# Mutating a minibinder against a RimJ/RimL family protein N-acetyltransferase

Our target is a protein N-acetyltransferase of the RimJ/RimL family: MHQNKIVETERLLITPTSEDDAALIYQLMNTPKFIENVGDRQINSIEAAKKYIRLKMLPQLQELGFSSYTLITKADGFKIGTCGLYNRDGVDGIDIGFGLLPQYEGKGFAFEAAHKIKDMAFTEFGLKVISAITTKTNIGSQKLLEKLGLKLIGTTKIPNDNKELLLYKIEKESIVK

We start from this minibinder: PLTAKEEARELIAEAVKDPGPRTVTEVLLLNELRQFIERDEAAGDDGDDPASRAEYERLRRLLREAVRERRAQ

Computed backbone of the complex, before any changes:
């Protein structure tokens, strides 16, 4: 997905996350689910969220052409969460991640966004492999990753984090005629 | 008389009754209107400062134009 292109799915617009999304990022990173499964990023204000976007998301977008994407409902214009492709310390290659505000969970939005982003990763961004990491207790994430076609291949740890994480992977399918 | 934020809330409420489908432009304008409403403002007077009024009127005009264009297709 290029910086100047808005992507659509059935129910969503998918747009590169910008500093204008700081309120959403602030809300997402302070949900109980984010803190439990990902960790407390210490995002204690809208300004801290803007700084996080500027220092952690925008540089990757500029360098790699992909990063975090903000999800907007087409029906009523709400920002509901993010889905993205990330180059994380401690994970070989690029991993996919997603998160929704609690009131939008369980409606298929995360799968809809992640499926589109996975397709673009293979067809537009030139990736051949996508990884994902999640905690053993995050059953919803595990089921979504399996529905996307990722396979559990083992466990991993991220630097400065004692949690053992499940490691999933999927490779781009070869064209078979 | 309604403030710009109160008018924006009414505009959104009416717009979402339209069954759609909405264009990308319409969805982005709805989102801009929601951000306009949620923007932090000083407490106290219920002031509807000229800059806020002008921003609302611009967004309202753009949304009405986008809907009109969609309906003319």
């Amino acid at each position: 997905m290029h910086q100047n292109k808005i992507v659509e799915t059935e129910r969503l617009l998918i747009t590169p996350t910008s500093e204008d999304d700081a309120a959403l990022i602030y809300q997402l990173m302070n949900t109980p689910k984010f803190i439990e499964n990902v960790g407390d990023r210490q995002i204690n204000s809208i300004e801290a969220a803007k700084k996080y976007i500027r220092l952690k998301m925008l540089p990757q977008l500029q360098e790699l052409g992909f990063s975090s994407y903000t999800l907007i409902t087409k029906a009523d214009g709400f920002k509901i969460g993010t889905c993205g492709l990330y180059n994380r310390d401690g994970v070989d290659g690029i991993d996919i991640g997603f998160g929704l505000l609690p009131q939008y969970e369980g409606k298929g939005f995360a799968f809809e966004a992640a499926h589109k982003i996975k397709d673009m990763a293979f067809t537009e961004f030139g990736l051949k492999v996508i990884s994902a990491i999640t905690t053993k207790t995050n059953i919803g994430s595990q089921k979504l990753l399996e529905k996307l076609g990722l396979k559990l291949i083992g466990t991993t740890k991220i630097p400065n984090d004692n949690k053992e994480l499940l490691l999933y992977k999927i490779e781009k399918e070869s064209i078979v005629k | 008389p309604l403030t710009a934020k109160e008018e924006a809330r009414e505009l959104i409420a009416e717009a979402v009754k339209d069954p759609g489908p909405r264009t990308v432009t319409e969805v982005l304008l709805l989102n801009e209107l929601r951000q306009f409403i949620e923007r932090d403002e000083a407490a106290g007077d219920d002031g509807d400062d000229p800059a806020s009024r002008a921003e609302y009127e611009r967004l309202r005009r753009l949304l009405r134009e986008a809907v009109r264009e969609r309906r003319a297709q």

Every structure and binding outcome here is a computed prediction, and none comes from an experiment.

## Round 1: histidine in place of Arg34

We begin on the binder's second helix, where Arg34 hydrogen-bonds to the backbone of target Asp76 and rests against Phe78. Histidine is predicted to be tolerated, with no clear gain, so the starting design remains our parent. The ring keeps those contacts and also meets target Gly77, suggesting that another flat hydrogen-bond donor can do arginine's job.

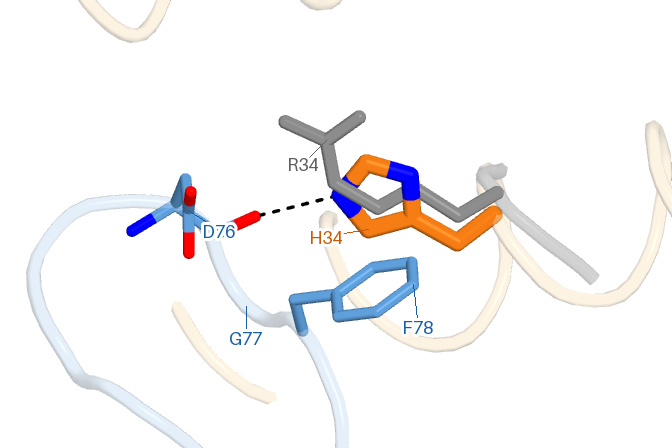
Histidine (orange) in place of Arg34 (gray), with target Asp76, Gly77 and Phe78 (blue). Dashes in these pictures mark polar contacts in a single prediction; the discussion ignores those that don't recur across predictions.

## Round 2: histidine in place of Val24

Earlier in the same helix, Val24 nestles against target Ile6, Glu8 and Leu13. With histidine, predicted binding is weaker, and we keep valine. Histidine gains a hydrogen bond to Glu8 but loses Ile6, and the polar bond probably doesn't repay the lost hydrophobic packing.

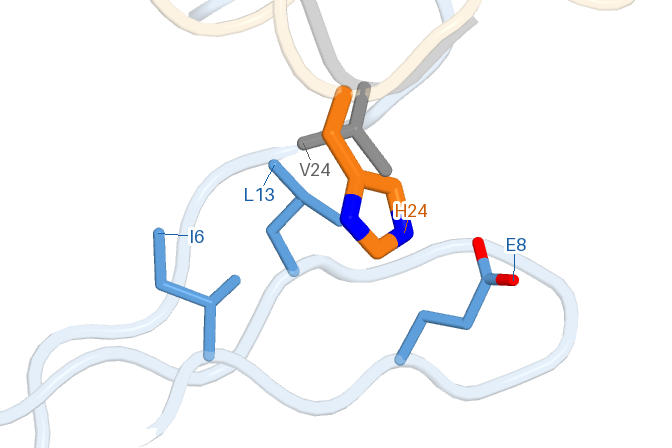
Histidine in place of Val24, with target Ile6, Glu8 and Leu13.

## Round 3: lysine in place of Pro21

Pro21 lies in a binder loop and has no lasting contact with the target. Lysine comes out ahead in the prediction, giving us a new parent. It finds no steady partner either, so its contacts don't explain the gain.

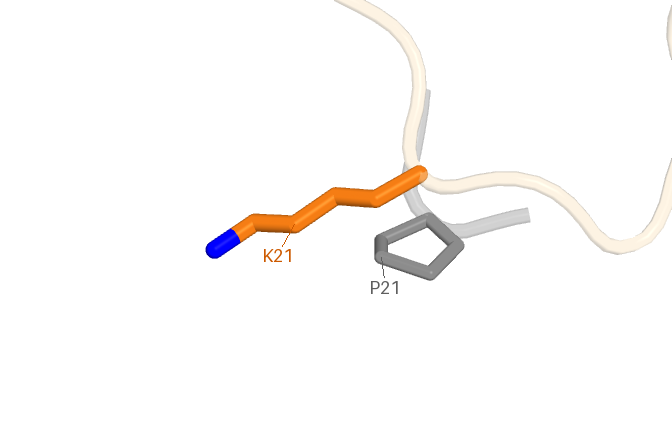
Lysine in place of Pro21, with no target residue near enough to draw.

## Round 4: glutamate in place of Val24

Let's return to Val24 and its patch of target Ile6, Glu8 and Leu13. Glutamate is expected to hurt badly, and the parent stays. The binder can no longer be placed reliably, plausibly because a negative charge suits neither the hydrophobic side chains nor Glu8.

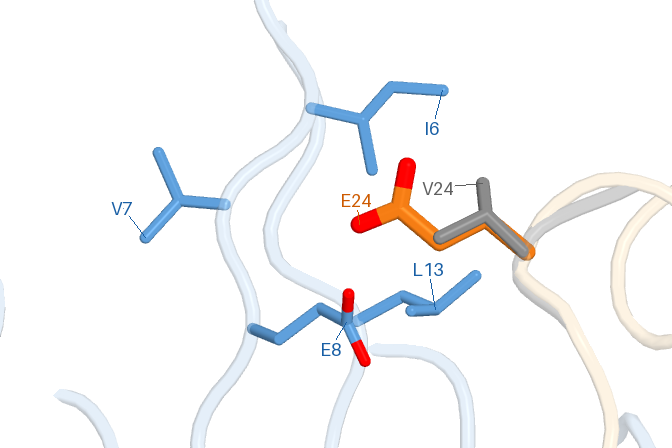
Glutamate in place of Val24, overlaid on the parent's pose, with target Ile6, Val7, Glu8 and Leu13.

## Round 5: phenylalanine in place of Arg22

From the parent's loop, Arg22 hydrogen-bonds to the target backbone at Lys74 and Ala75. Phenylalanine is predicted to destabilize the complex severely, so we drop it. No convincing arrangement emerges, perhaps because a phenyl ring cannot supply arginine's hydrogen bonds.

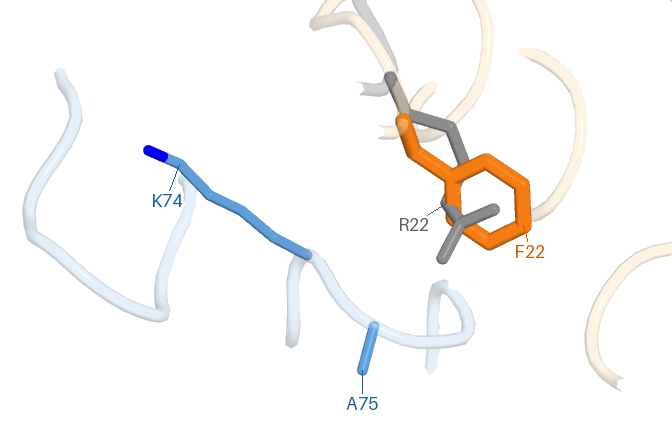
Phenylalanine in place of Arg22, with target Lys74 and Ala75.

## Round 6: tryptophan in place of Arg22, isoleucine in place of Val24

This round changes both the arginine that holds target Lys74 and Ala75 and the valine that covers Ile6, Glu8 and Leu13. The pair comes out far behind in the prediction and is discarded. Its position on the target is uncertain. Losing arginine may be enough, as phenylalanine suggests, but we can't judge isoleucine separately.

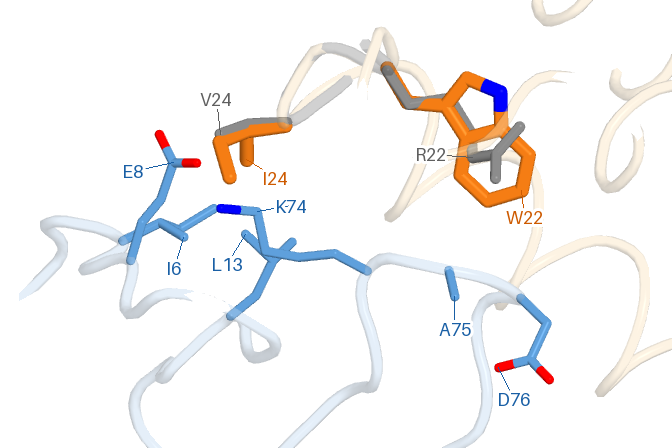
Tryptophan in place of Arg22 and isoleucine in place of Val24, overlaid on the parent's pose, with target Ile6, Glu8, Leu13, Lys74 and Ala75.

## Round 7: tyrosine in place of Val16

Over on the binder's first helix, Val16 leans on target Asp76. Predicted binding is far weaker with tyrosine, so valine stays. We get no trustworthy contacts to inspect, but the large ring may crowd the target's loop.

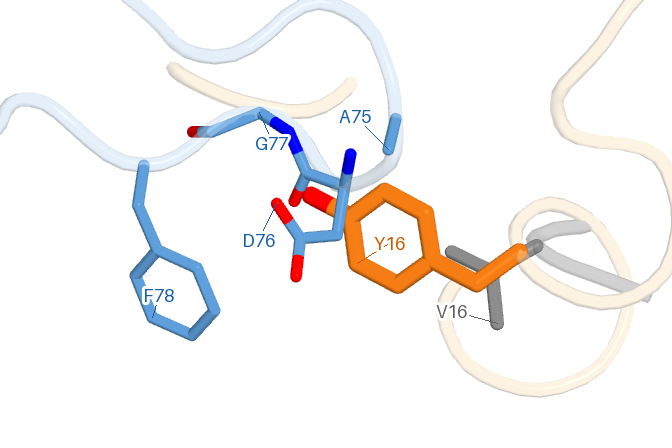
Tyrosine in place of Val16, overlaid on the parent's pose, with target Ala75 through Phe78.

## Round 8: phenylalanine in place of Leu30, methionine in place of Gln35

On the second helix, Leu30 just grazes target Gly77, while Gln35 brushes target Asp20 and Lys79. Together these mutations are predicted to be very damaging, and neither is kept. The binder has no clear docking position. Added bulk beside the target loop could be responsible, as could losing a polar group near charged residues.

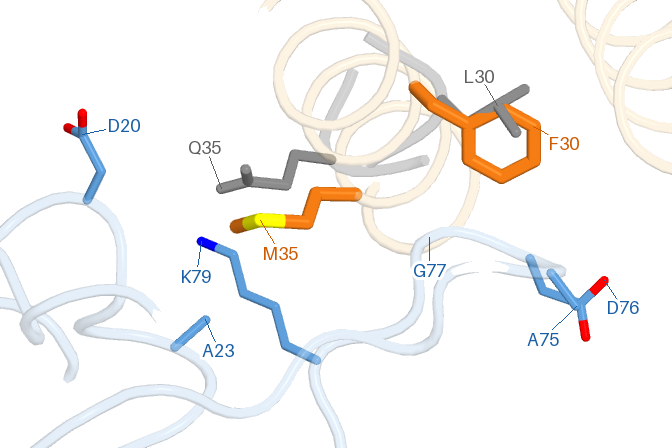
Phenylalanine in place of Leu30 and methionine in place of Gln35, with target residues including Asp20, Asp76, Gly77 and Lys79.

## Round 9: glutamate in place of Val27, isoleucine in place of Arg34

Val27, also on the second helix, sits against target Leu13 and Lys74, and Arg34 engages target Asp76 and Phe78. This combination is expected to hurt greatly, leaving the parent unchanged. The modelled complex is too uncertain to read. Glutamate may bury a charge, and isoleucine's side chain cannot hydrogen-bond, so either could be at fault.

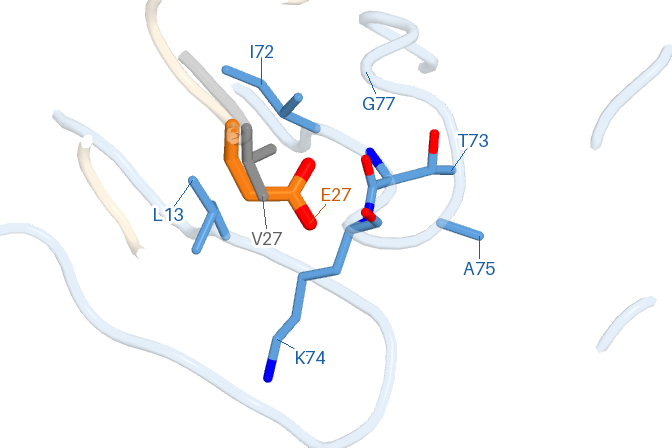
Glutamate in place of Val27, overlaid on the parent's pose, with target residues including Leu13, Ile72 and Lys74.

## Round 10: proline in place of Asn31

Asn31, within the second helix, hydrogen-bonds to the backbone of target Gly77 and touches Lys79. Proline falls far behind in the prediction, and we set it aside. No dependable interface remains, probably because proline lacks the backbone hydrogen a helix needs and distorts this one.

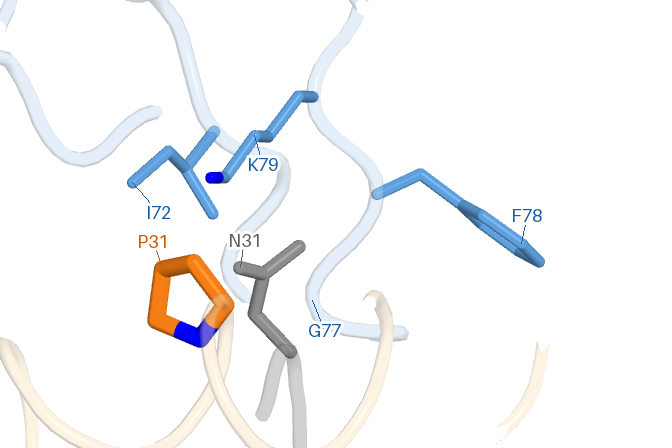
Proline in place of Asn31, with target Ile72, Gly77, Phe78 and Lys79.

## Round 11: lysine in place of Arg34

What about exchanging one positive residue for another where Arg34 meets target Asp76 and Phe78? Predicted binding is much weaker, so arginine stays. The variant finds no well-defined placement. Since histidine is tolerated, a flat hydrogen-bonding group seems to matter more here than charge.

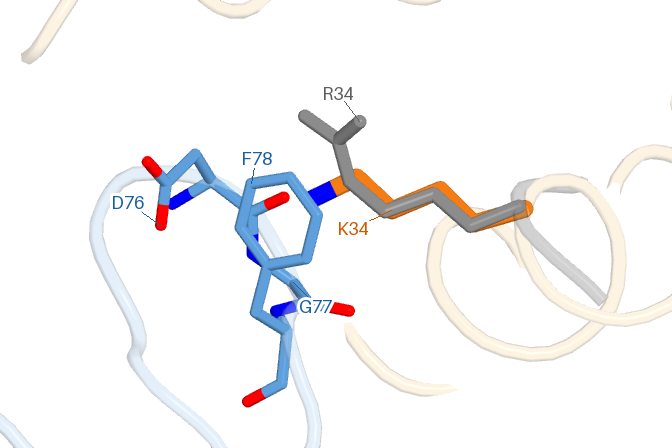
Lysine in place of Arg34, overlaid on the parent's pose, with target Asp76, Gly77 and Phe78.

## Round 12: tryptophan in place of Val27, phenylalanine in place of Leu28

These neighbors on the binder's second helix both press on target Leu13, and Val27 also reaches target Lys74. The aromatic pair is predicted to destabilize the complex greatly and goes no further. We can't tell where this binder would sit. One or both rings may be too large to let the helix lie close.

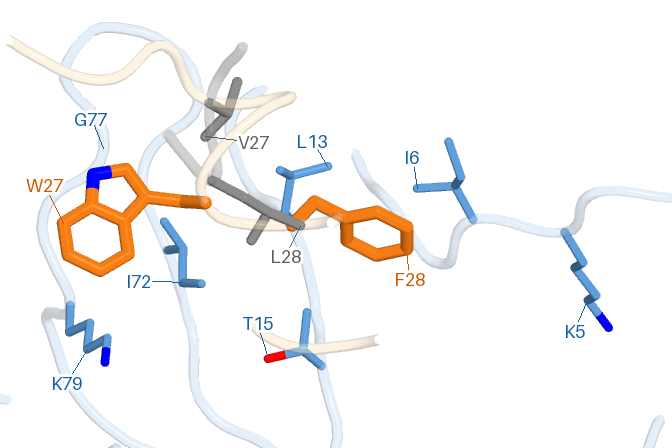
Tryptophan in place of Val27 and phenylalanine in place of Leu28, with target residues including Ile6, Leu13 and Ile72.

## Round 13: glutamate in place of Leu30

Now Leu30, which only skims target Gly77, changes alone. Glutamate is predicted to be highly damaging, and we retain leucine. There is no reliable bound structure, and leucine's light contact doesn't explain so large a loss. Repulsion from nearby target Asp76 is one possibility.

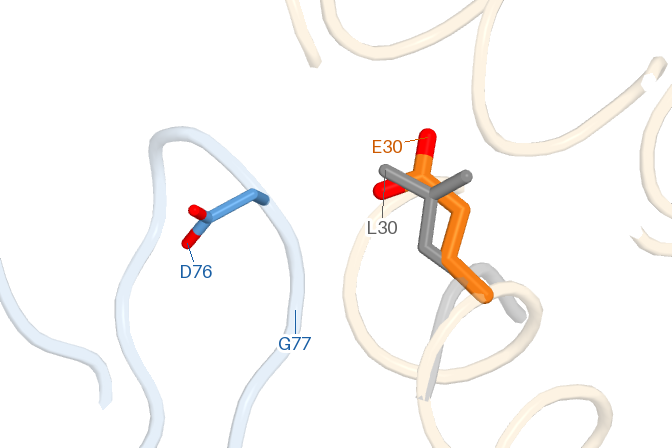
Glutamate in place of Leu30, overlaid on the parent's pose, with target Asp76 and Gly77.

## Round 14: threonine in place of Asn31, glutamine in place of Glu38

Asn31 contacts target Gly77 and Lys79, while Glu38, farther along the binder helix, has no steady partner. These mutations are expected to help, and both enter the parent.

Thr31 preserves the Gly77 backbone bond and the Lys79 contact while adding packing against target Ile72. Binder Gln38 only brushes target Gln27. Elsewhere, binder Gln35 gains a hydrogen bond to the backbone of target Asp20, and Arg22 loses its bond to target Lys74. Threonine's methyl group may suit Ile72, though removing a negative charge could also contribute, and we can't divide the credit.

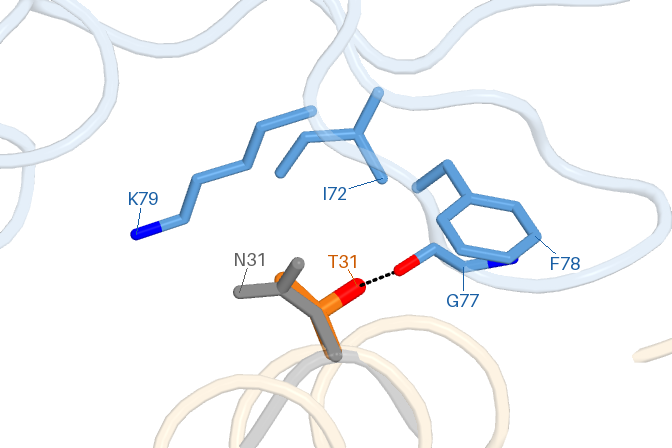
Threonine in place of Asn31, with target Ile72, Gly77, Phe78 and Lys79.

## Round 15: aspartate in place of Gln35

Gln35 now hydrogen-bonds to target Lys79 and the backbone of Asp20. With aspartate, predicted binding is about the same, so the parent stands. A salt bridge to Lys79 replaces those bonds, and binder Arg34 gains a bond to the backbone of target Gly77. However, binder Thr31 loses its Gly77 bond and Lys79 packing, and Leu30 loses its packing on target Asp76. The gains and losses appear to cancel.

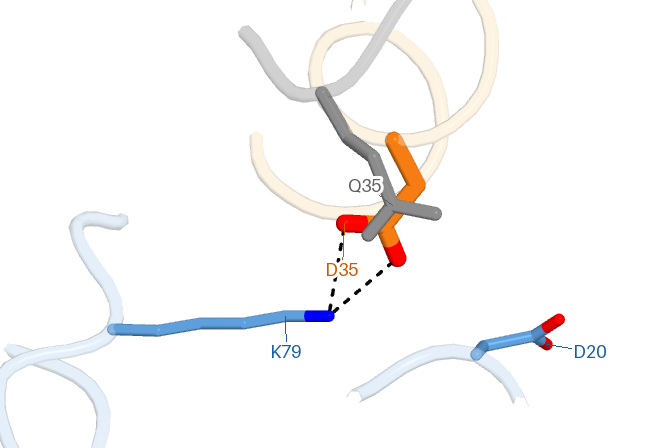
Aspartate in place of Gln35, with target Asp20 and Lys79.

## Round 16: asparagine in place of Arg34

Arg34 still bonds to the backbone of target Asp76 and lies against Phe78. Asparagine is predicted to be advantageous, and we carry it forward. It keeps those contacts and adds a hydrogen bond to the backbone of target Gly77, while binder Arg22 recovers its bond to target Lys74. Like arginine and histidine, and unlike lysine or isoleucine, asparagine offers a flat hydrogen-bonding group, and its short reach may fit this loop especially well.

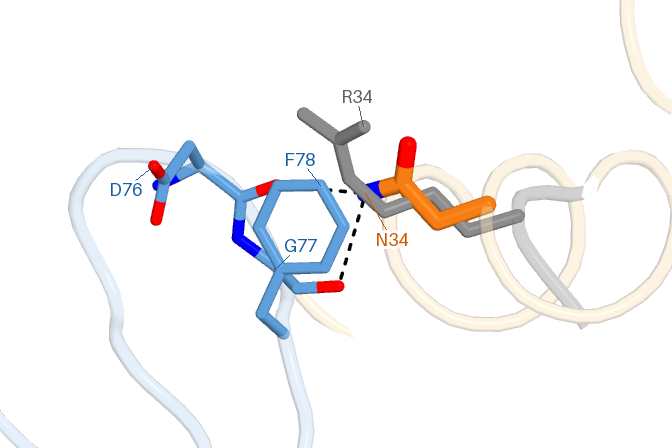
Asparagine in place of Arg34, with target Asp76, Gly77 and Phe78.

## Lys21, Thr31, Asn34 and Gln38 together

That gives us the best design overall: PLTAKEEARELIAEAVKDPGKRTVTEVLLLTELNQFIQRDEAAGDDGDDPASRAEYERLRRLLREAVRERRAQ

Its predicted binding is far stronger than the starting design's, and its interface is modelled with confidence.

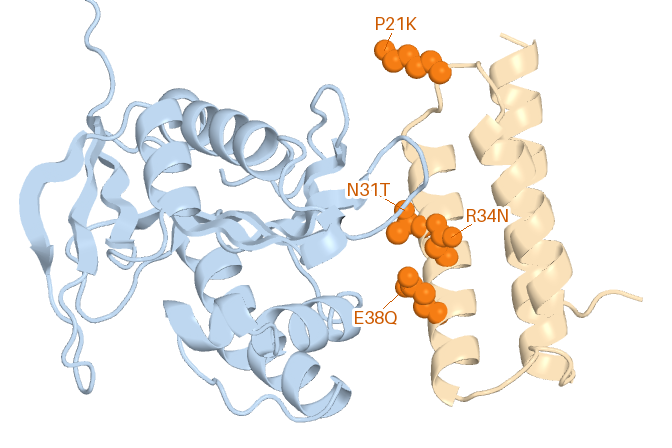
The whole final complex, with the target pale blue, the binder pale orange and the mutated side chains as orange spheres.

So what does this target want? The predictions favor modest aliphatic side chains at binder positions 24, 27 and 28, around target Leu13 and Ile6. They also favor hydrogen bonds to the target's loop backbone from Lys74 to Gly77, supplied by arginine at binder position 22, threonine at 31 and a flat donor, preferably asparagine, at 34. At the binder's edges, they support valine at 16, leucine at 30 and a polar partner for target Lys79 at 35. Binder Lys21 is favored without a clear explanation, and Thr31 and Gln38 are supported only as a pair.

The predictions steer us away from negative charge at binder positions 24 and 30, histidine at 24, aromatic rings at 16 and 22, proline at 31 and lysine at 34. Charge at 27 and extra bulk at 27, 28 or 30 also look risky, though that evidence comes only from paired mutations.